Biochemist: The starting design is a nanobody against a bacterial damage-inducible protein.

The target sequence is: MLQPVYRKKFTKDYKRMQKRGKNIKKLKTIVSTLVKGKSLDRKFLDHTLKGEYSDCRECHIEPDWLLVYMIKNPHIIFIRTGSHADLFKKI

The starting binder is: QWQLVESGGGLVQAGGSLRLSCTASGFMFSILVLGWYRQTAGNEREWVAFIGVDGRTIYADSVKGRFTISRDNAKNTVYLQMNSLKPEDTAVYYCAANDMDALRNSWGQGTPVTVSS

This is the structural model for those sequences.
Amino acid sequence: MLQPVYRKKFTKDYKRMQKRGKNIKKLKTIVSTLVKGKSLDRKFLDHTLKGEYSDCRECHIEPDWLLVYMIKNPHIIFIRTGSHADLFKKI
Amino acid sequence: QWQLVESGGGLVQAGGSLRLSCTASGFMFSILVLGWYRQTAGNEREWVAFIGVDGRTIYADSVKGRFTISRDNAKNTVYLQMNSLKPEDTAVYYCAANDMDALRNSWGQGTPVTVSS
Repeated sequence: MLQPVYRKKFTKDYKRMQKRGKNIKKLKTIVSTLVKGKSLDRKFLDHTLKGEYSDCRECHIEPDWLLVYMIKNPHIIFIRTGSHADLFKKI
Repeated sequence: QWQLVESGGGLVQAGGSLRLSCTASGFMFSILVLGWYRQTAGNEREWVAFIGVDGRTIYADSVKGRFTISRDNAKNTVYLQMNSLKPEDTAVYYCAANDMDALRNSWGQGTPVTVSS
């Protein structure tokens, strides 16, 4: 069981995805699983990030809908959510 | 509007006990992750204990065995039972709630606790 912390930028990201008509229930289900300290199903492709986000993990709510979070016990910190373009710039 | 109100703080001698209460209004209490933090002047808030929606608890090492967090969903209240108090427990204690549906954080105004030696 982890204590959730929602970063300010995550709140902005979340509202953007809601305005785009994304199914926010998918995000809430993943957040609930992570807060319980449970592993995500393999289909969500949960993995560590490199570089400036090396302390963070990323999972795929949908193929182009990402969730970036960090675990610092007893906290789980929700950092960003959105498309690859939203989070990492277009290729 | 969400509101968290702490009570039960005060002055107590070392070795004594206090019970803090935090009442939530404007929330669906059963879906809250609840916790207690404390802060001394000039320092960042430190977490003390939290309790999940399923009733599981976690404590900071400095309070483990002395403090007990609990929740009463019928009264919309989270408690912190503080036993064997030490002068270093002196702080302002804050109730925190994390709404798993709205994905946001809320804090109370704080209740001061002073432990005299």

How does it sit on the target?

Structural biologist: Every structure and binding outcome here is computed rather than measured. Numbering runs sequentially along each chain, not by an antibody scheme.

The binder's CDR3 spans a strand and two helices. Its N98 hydrogen-bonds to target Q3 and the P4 backbone, M100 rests on target V35, D101 pairs with target K28, and L103 nestles among target Y6, F10, Y14, L27 and K28. From the other loops, V33 meets target P4, F50 covers target Q3 and P74, and I58 touches target M1. In the framework, W47 lies against target P74 and H75, and Y37 hydrogen-bonds to that histidine.

Biochemist: Each trial is compared with the best design so far, the parent. Where does N98D with R104Q belong: stronger binder, weaker binder or no change?

Structural biologist: Weaker binder, by prediction. The parent's N98 bonds to the target strand, while its R104 only grazes target Y6. A charged aspartate may sit poorly against that strand, but the variant has no reliable pose, and either mutation could be responsible.

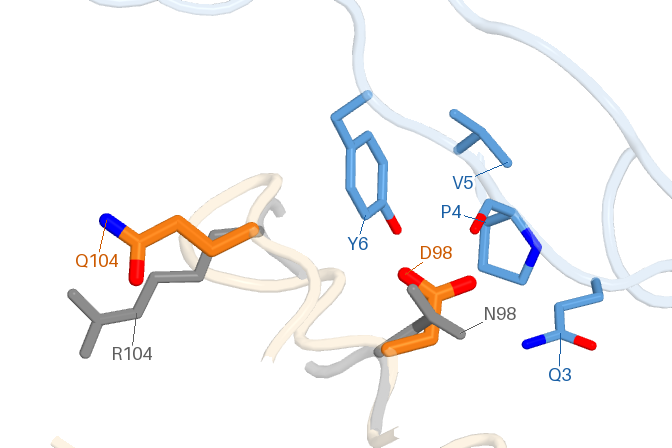
N98D and R104Q laid onto the parent's pose, with old side chains gray, new ones orange, and target Q3, P4, V5 and Y6 blue. Dashes in these pictures mark polar contacts in a single prediction; the text goes by what most predictions agree on, which may be fewer bonds.

Biochemist: What would you anticipate from F50W with R104W?

Structural biologist: A decline in predicted binding. Binder F50 in CDR2 fits against target Q3 and P74, where a larger ring may lack room. With a second tryptophan arriving near target Y6 and no dependable placement, the cause stays uncertain.

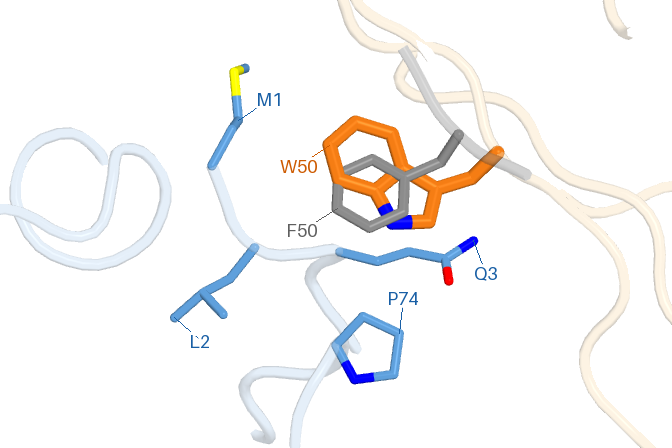
F50W beside target M1, L2, Q3 and P74.

Biochemist: Could L103Y with N105E cost the binder some grip?

Structural biologist: Yes, the modelled grip loosens. Binder L103 occupies a largely hydrophobic pocket, and N105 skims target P4, V5 and Y6. Tyrosine adds bulk and a hydroxyl, and glutamate adds charge. Either might interfere, though the variant's pose is too uncertain to tell.

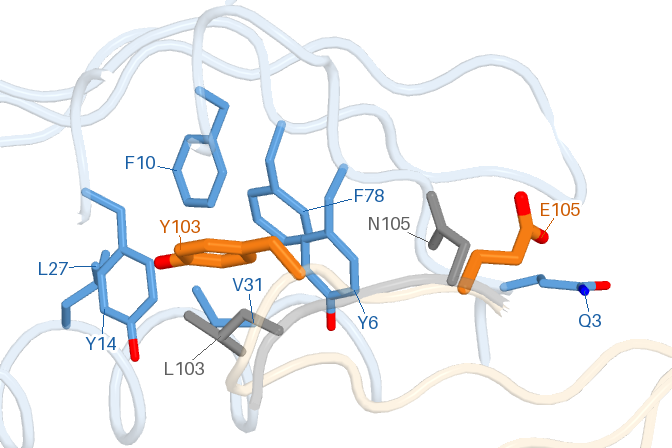
L103Y and N105E laid onto the parent's pose, near target Q3, Y6, F10, Y14 and L27.

Biochemist: After I31V and A102E, does binding go down?

Structural biologist: No, predicted binding rises sharply, and both mutations enter the parent. Binder residue 31 in CDR1 has no lasting target contact in either form, and residue 102 just brushes target Y14 before and after. The gains appear elsewhere: binder R56 settles against target M1, and the backbone of binder D99 hydrogen-bonds to target Y6. The loops may be seating better, but neither mutation can take the credit alone.

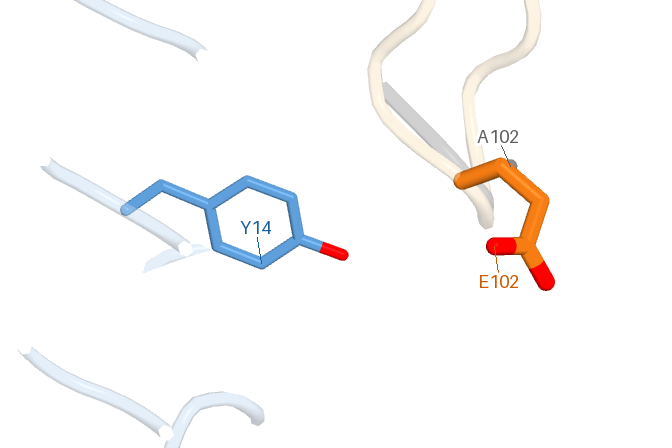
A102E beside target Y14.

Biochemist: How does N98V stack up against this new parent?

Structural biologist: Far behind it in predicted binding. Valine touches target P4 and Y6 but gives up asparagine's hydrogen bonds to Q3 and the P4 backbone. Target Y6 also loses its bond to binder D99 and its packing with binder N105. Valine branches right next to the backbone, so I suspect its shape disturbs the neighboring loop.

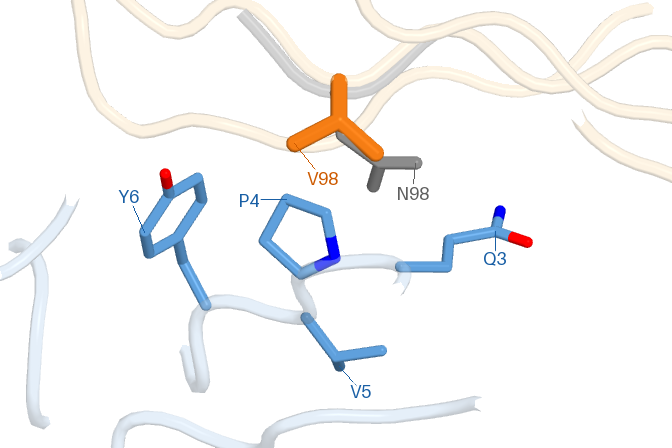
N98V against target Q3, P4, V5 and Y6.

Biochemist: Would you class M100Y as stronger, weaker or unchanged?

Structural biologist: Much weaker, as computed. In this parent, M100 lies across target P4, S32 and V35. The tyrosine variant cannot be placed reliably, and a plausible reading is that a rigid ring does not fit where flexible methionine does.

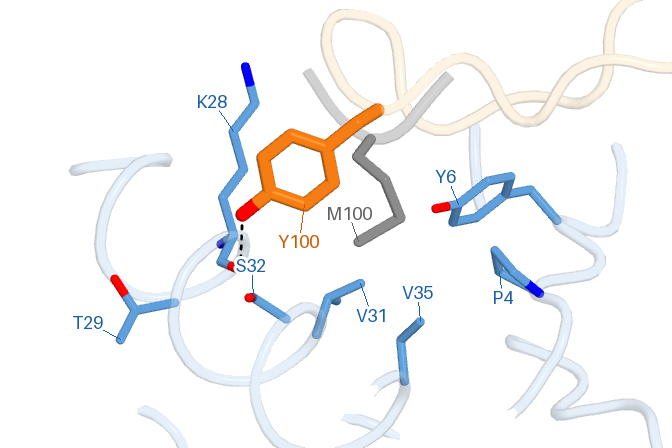
M100Y near target P4, Y6, V31, S32 and V35.

Biochemist: And what do you expect from M100L?

Structural biologist: A predicted improvement, so L100 is carried forward. Leucine keeps only target V35 from methionine's contacts, but binder V33 now reaches target Q3, and binder L103 regains its starting contact with target K28. A more compact hydrophobic side chain may let the surrounding interface close up.

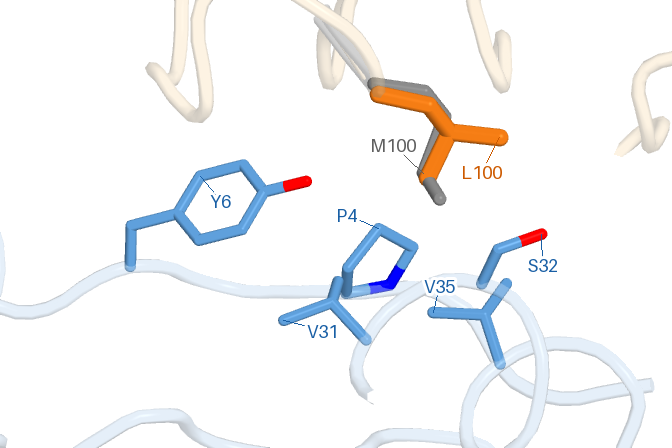
M100L among target P4, Y6, V31, S32 and V35.

Biochemist: Might R104G loosen the binder's hold?

Structural biologist: Yes, the predicted hold loosens. Arginine and glycine both make only glancing contact with target Y6, so the contacts don't explain it. Glycine could leave CDR3 more flexible and costlier to order on binding.

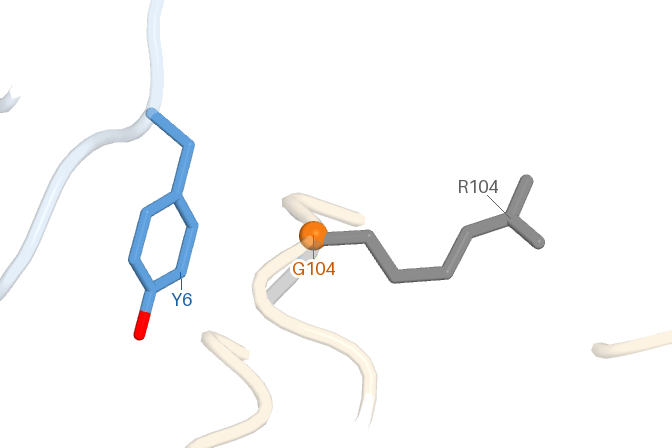
R104G next to target Y6.

Biochemist: Does binding drop with G35T and D101Q together?

Structural biologist: Yes, it is predicted to drop steeply. Binder G35 in CDR1 hardly reaches target Q3, whereas threonine presses against it and adds a hydrogen bond. Binder Q101 keeps the backbone hydrogen bond to target K28 but, being neutral, loses the salt bridge. Binder L103 also leaves K28, and the backbone bond this parent makes from E102 to target Y14 disappears. The lost charge pair is a likely contributor, though threonine's bulk could matter too.

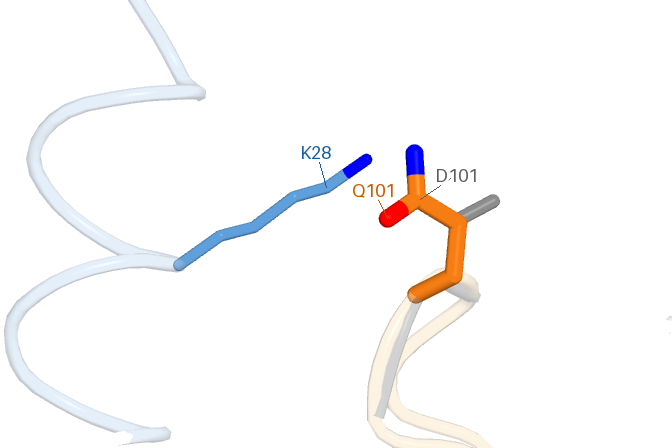
D101Q facing target K28.

Biochemist: Where does R56K with E102I stand against the parent?

Structural biologist: Behind it, in the prediction. Binder R56 lies against target M1, which lysine scarcely reaches. Binder I102 lacks the backbone bond to target Y14, and L103 slips off target K28. Isoleucine has the same backbone groups as glutamate, so that loss suggests a shifted loop, although the two mutations' effects can't be separated.

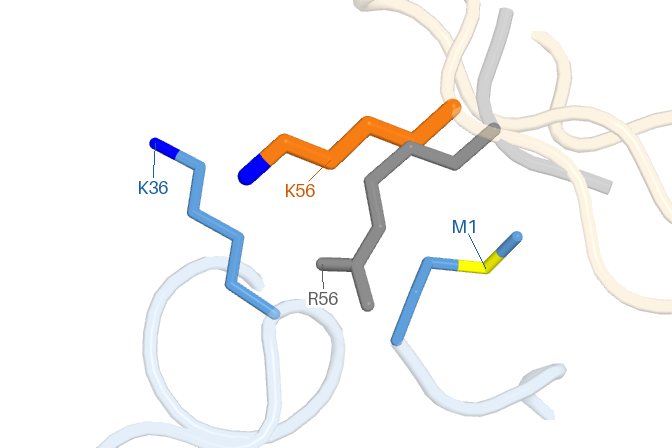
R56K with target M1 and K36.

Biochemist: Stronger, weaker or no change for R56K with L103N?

Structural biologist: Far weaker, by prediction, with no trustworthy pose. The parent's R56 covers target M1, and its L103 sits against the rings of target Y6, F10 and Y14. Burying a polar amide there is probably costly, though the lysine may share the blame.

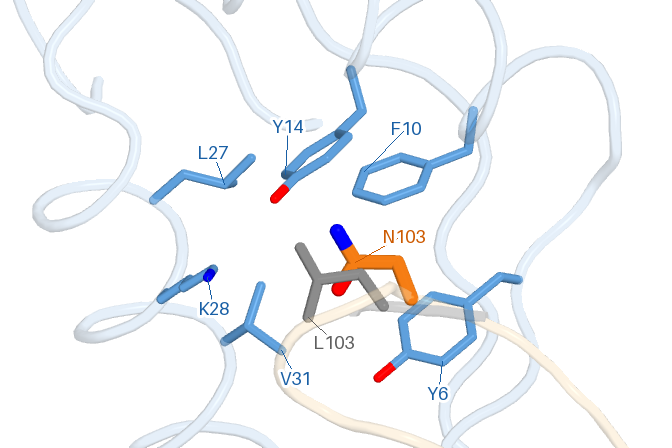
L103N among target Y6, F10, Y14, L27, K28 and V31.

Biochemist: What outcome would you anticipate for L103M?

Structural biologist: A decline in computed binding. Methionine keeps all of leucine's partners and adds target V31, yet binder R56 loses its contact with target M1. Touching more residues need not mean fitting better: the longer, more flexible chain may suit the pocket less well and nudge the binder.

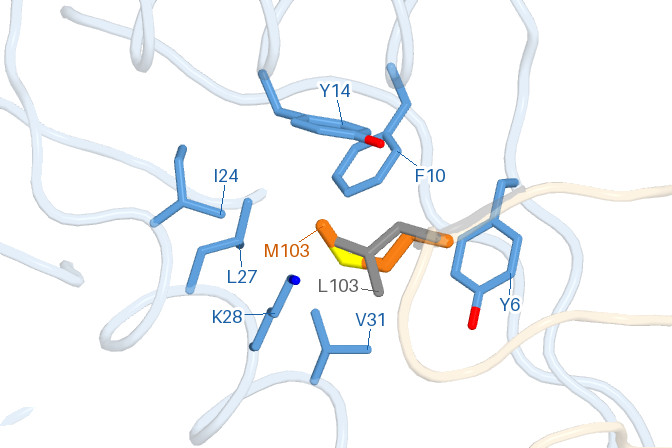
L103M surrounded by target Y6, F10, Y14, I24, L27, K28 and V31.

Biochemist: Could L103S cost some grip?

Structural biologist: Yes, a great deal of the predicted grip. The variant has no convincing pose, and this time the change at binder position 103 stands alone. Small, polar serine presumably cannot replace leucine's packing against the target's aromatic rings and L27.

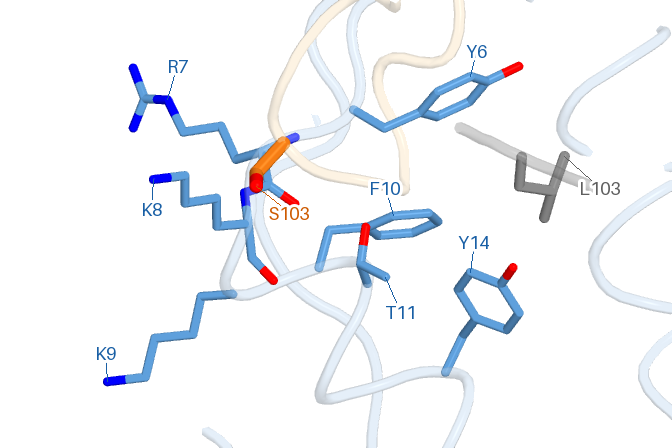
L103S laid onto the parent's pose, near target Y6, F10, T11 and Y14.

Biochemist: After L100I, does binding fall?

Structural biologist: Yes, modelled binding falls a long way. Leucine sits firmly on target V35, while isoleucine merely grazes P4, Y6 and V35. The two are equal in size and similarly hydrophobic, which points to shape: branching nearer the backbone seems to keep the side chain from settling on the helix.

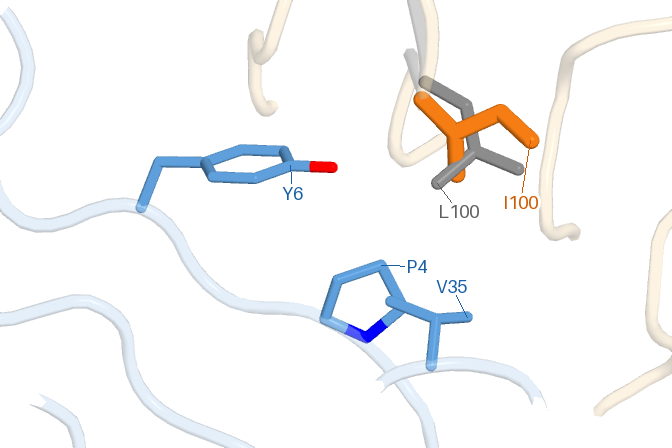
L100I beside target P4, Y6 and V35.

Biochemist: How does N98I with L103F compare with the parent?

Structural biologist: Far behind in predicted binding, and its placement is uncertain. Isoleucine cannot make asparagine's side-chain bonds to target Q3 and P4, and it branches as valine does. Phenylalanine may overfill leucine's pocket. Either or both could account for the loss.

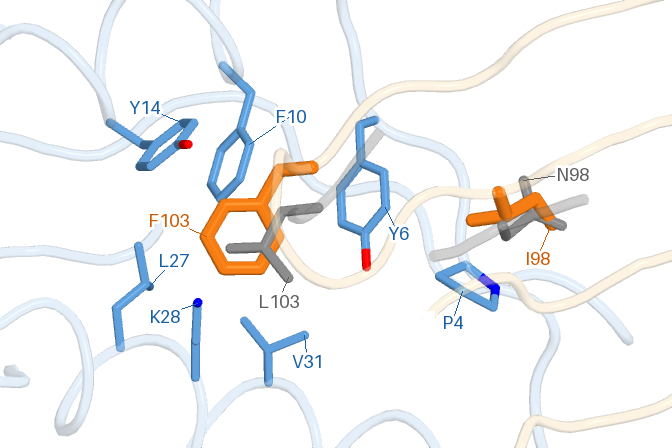
N98I and L103F with target P4, Y6, F10, Y14 and L27.

Biochemist: Which bin does N105Y go in: stronger, weaker or unchanged?

Structural biologist: Much weaker, as modelled. In the current parent, N105 hydrogen-bonds to the backbone of target Y6 and lies against that residue. The variant yields no reliable pose, but tyrosine is probably too large to replace a short amide so close to the strand.

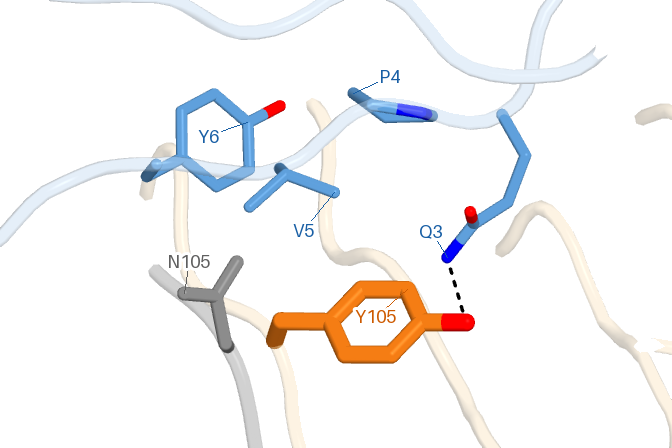
N105Y alongside target Q3, P4, V5 and Y6.

Biochemist: What would you expect R104L to do?

Structural biologist: Lower the predicted binding. Leucine, like arginine, only brushes target Y6, so again the contacts offer no explanation. Since glycine also falls short, arginine may help through its charge or by supporting the loop's shape.

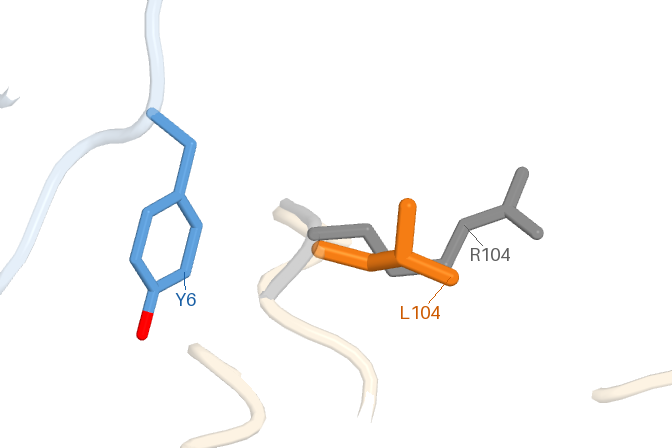
R104L near target Y6.

Biochemist: Could N98A weaken the grip?

Structural biologist: No, the predicted grip tightens, and A98 joins the parent. Alanine stays against target P4 while giving up asparagine's hydrogen bonds. Binder Y37 also loses a bond to target Q3, and binder N105 stops packing against target Y6, but it gains a bond to the target's P4 backbone. Alanine may make room for N105 to take over that role. Set beside valine's result, this suggests that fit matters more here than polarity.

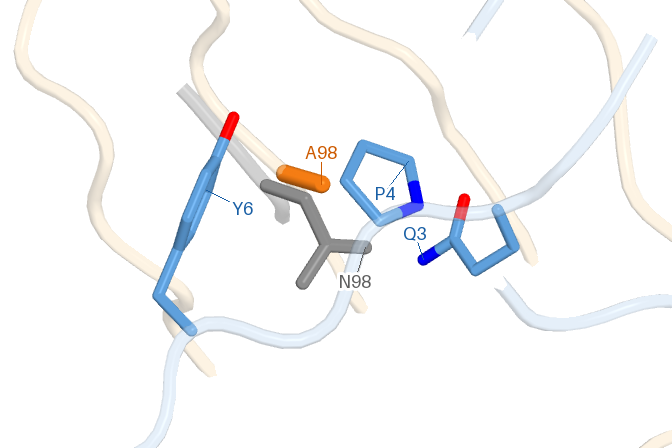
N98A beside target Q3, P4 and Y6.

Biochemist: Does binding go down after D101E?

Structural biologist: No, it is predicted to stay about level, so the parent keeps D101. Glutamate preserves both the salt bridge and the backbone hydrogen bond to target K28, and its extra packing there brings no clear benefit. The negative charge appears to matter more than side-chain length.

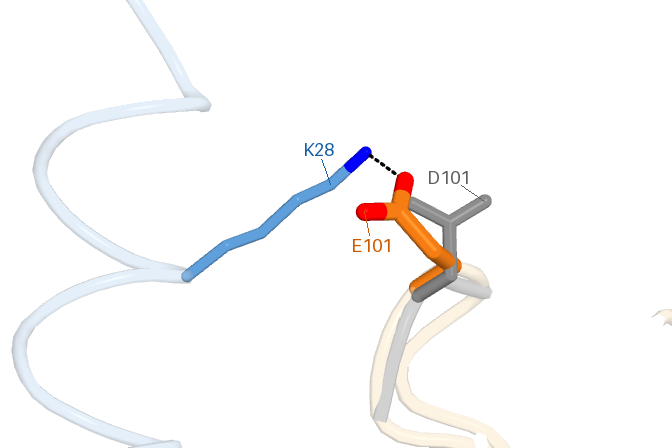
D101E facing target K28.

Biochemist: Which design comes out best overall?

Structural biologist: The one carrying I31V, N98A, M100L and A102E. Its predicted binding is far better than the starting design's, and its interface is modelled with confidence.

Its sequence is: QWQLVESGGGLVQAGGSLRLSCTASGFMFSVLVLGWYRQTAGNEREWVAFIGVDGRTIYADSVKGRFTISRDNAKNTVYLQMNSLKPEDTAVYYCAAADLDELRNSWGQGTPVTVSS

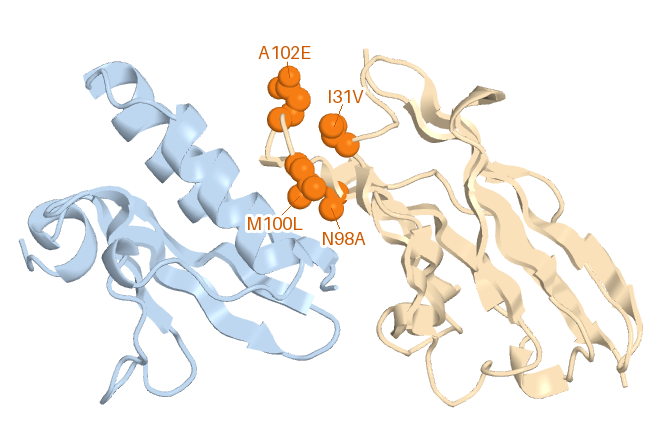
The whole final complex, with the target pale blue, the binder pale orange and side chains that differ from the start as orange spheres.

Biochemist: So what does this target want from a binder?

Structural biologist: The predictions favor a closely fitted CDR3. Against the helices, that means leucine at binder position 103 for the pocket of target Y6, F10, Y14, L27 and K28, leucine at 100 for target V35, and an acidic residue at 101 for target K28. Along the strand, they favor a small alanine at 98 against target P4 and an asparagine at 105 bonding to the target's P4 and Y6 backbone. The backbones of binder D99 and E102 add bonds to target Y6 and Y14, respectively.

Outside that loop, binder Y37, W47 and F50 cover the target's P74 and H75 patch, while R56 and I58 cover target M1, though none of these is varied alone. Binder V31 and E102 are favored as a pair, and R104 is worth keeping despite its slight contact.

The predictions disfavor valine at binder position 98, isoleucine or tyrosine at 100, serine or methionine at 103, and tyrosine at 105. Aromatic rings at 103 and a neutral residue at 101 also look unpromising, although that evidence comes only from paired mutations.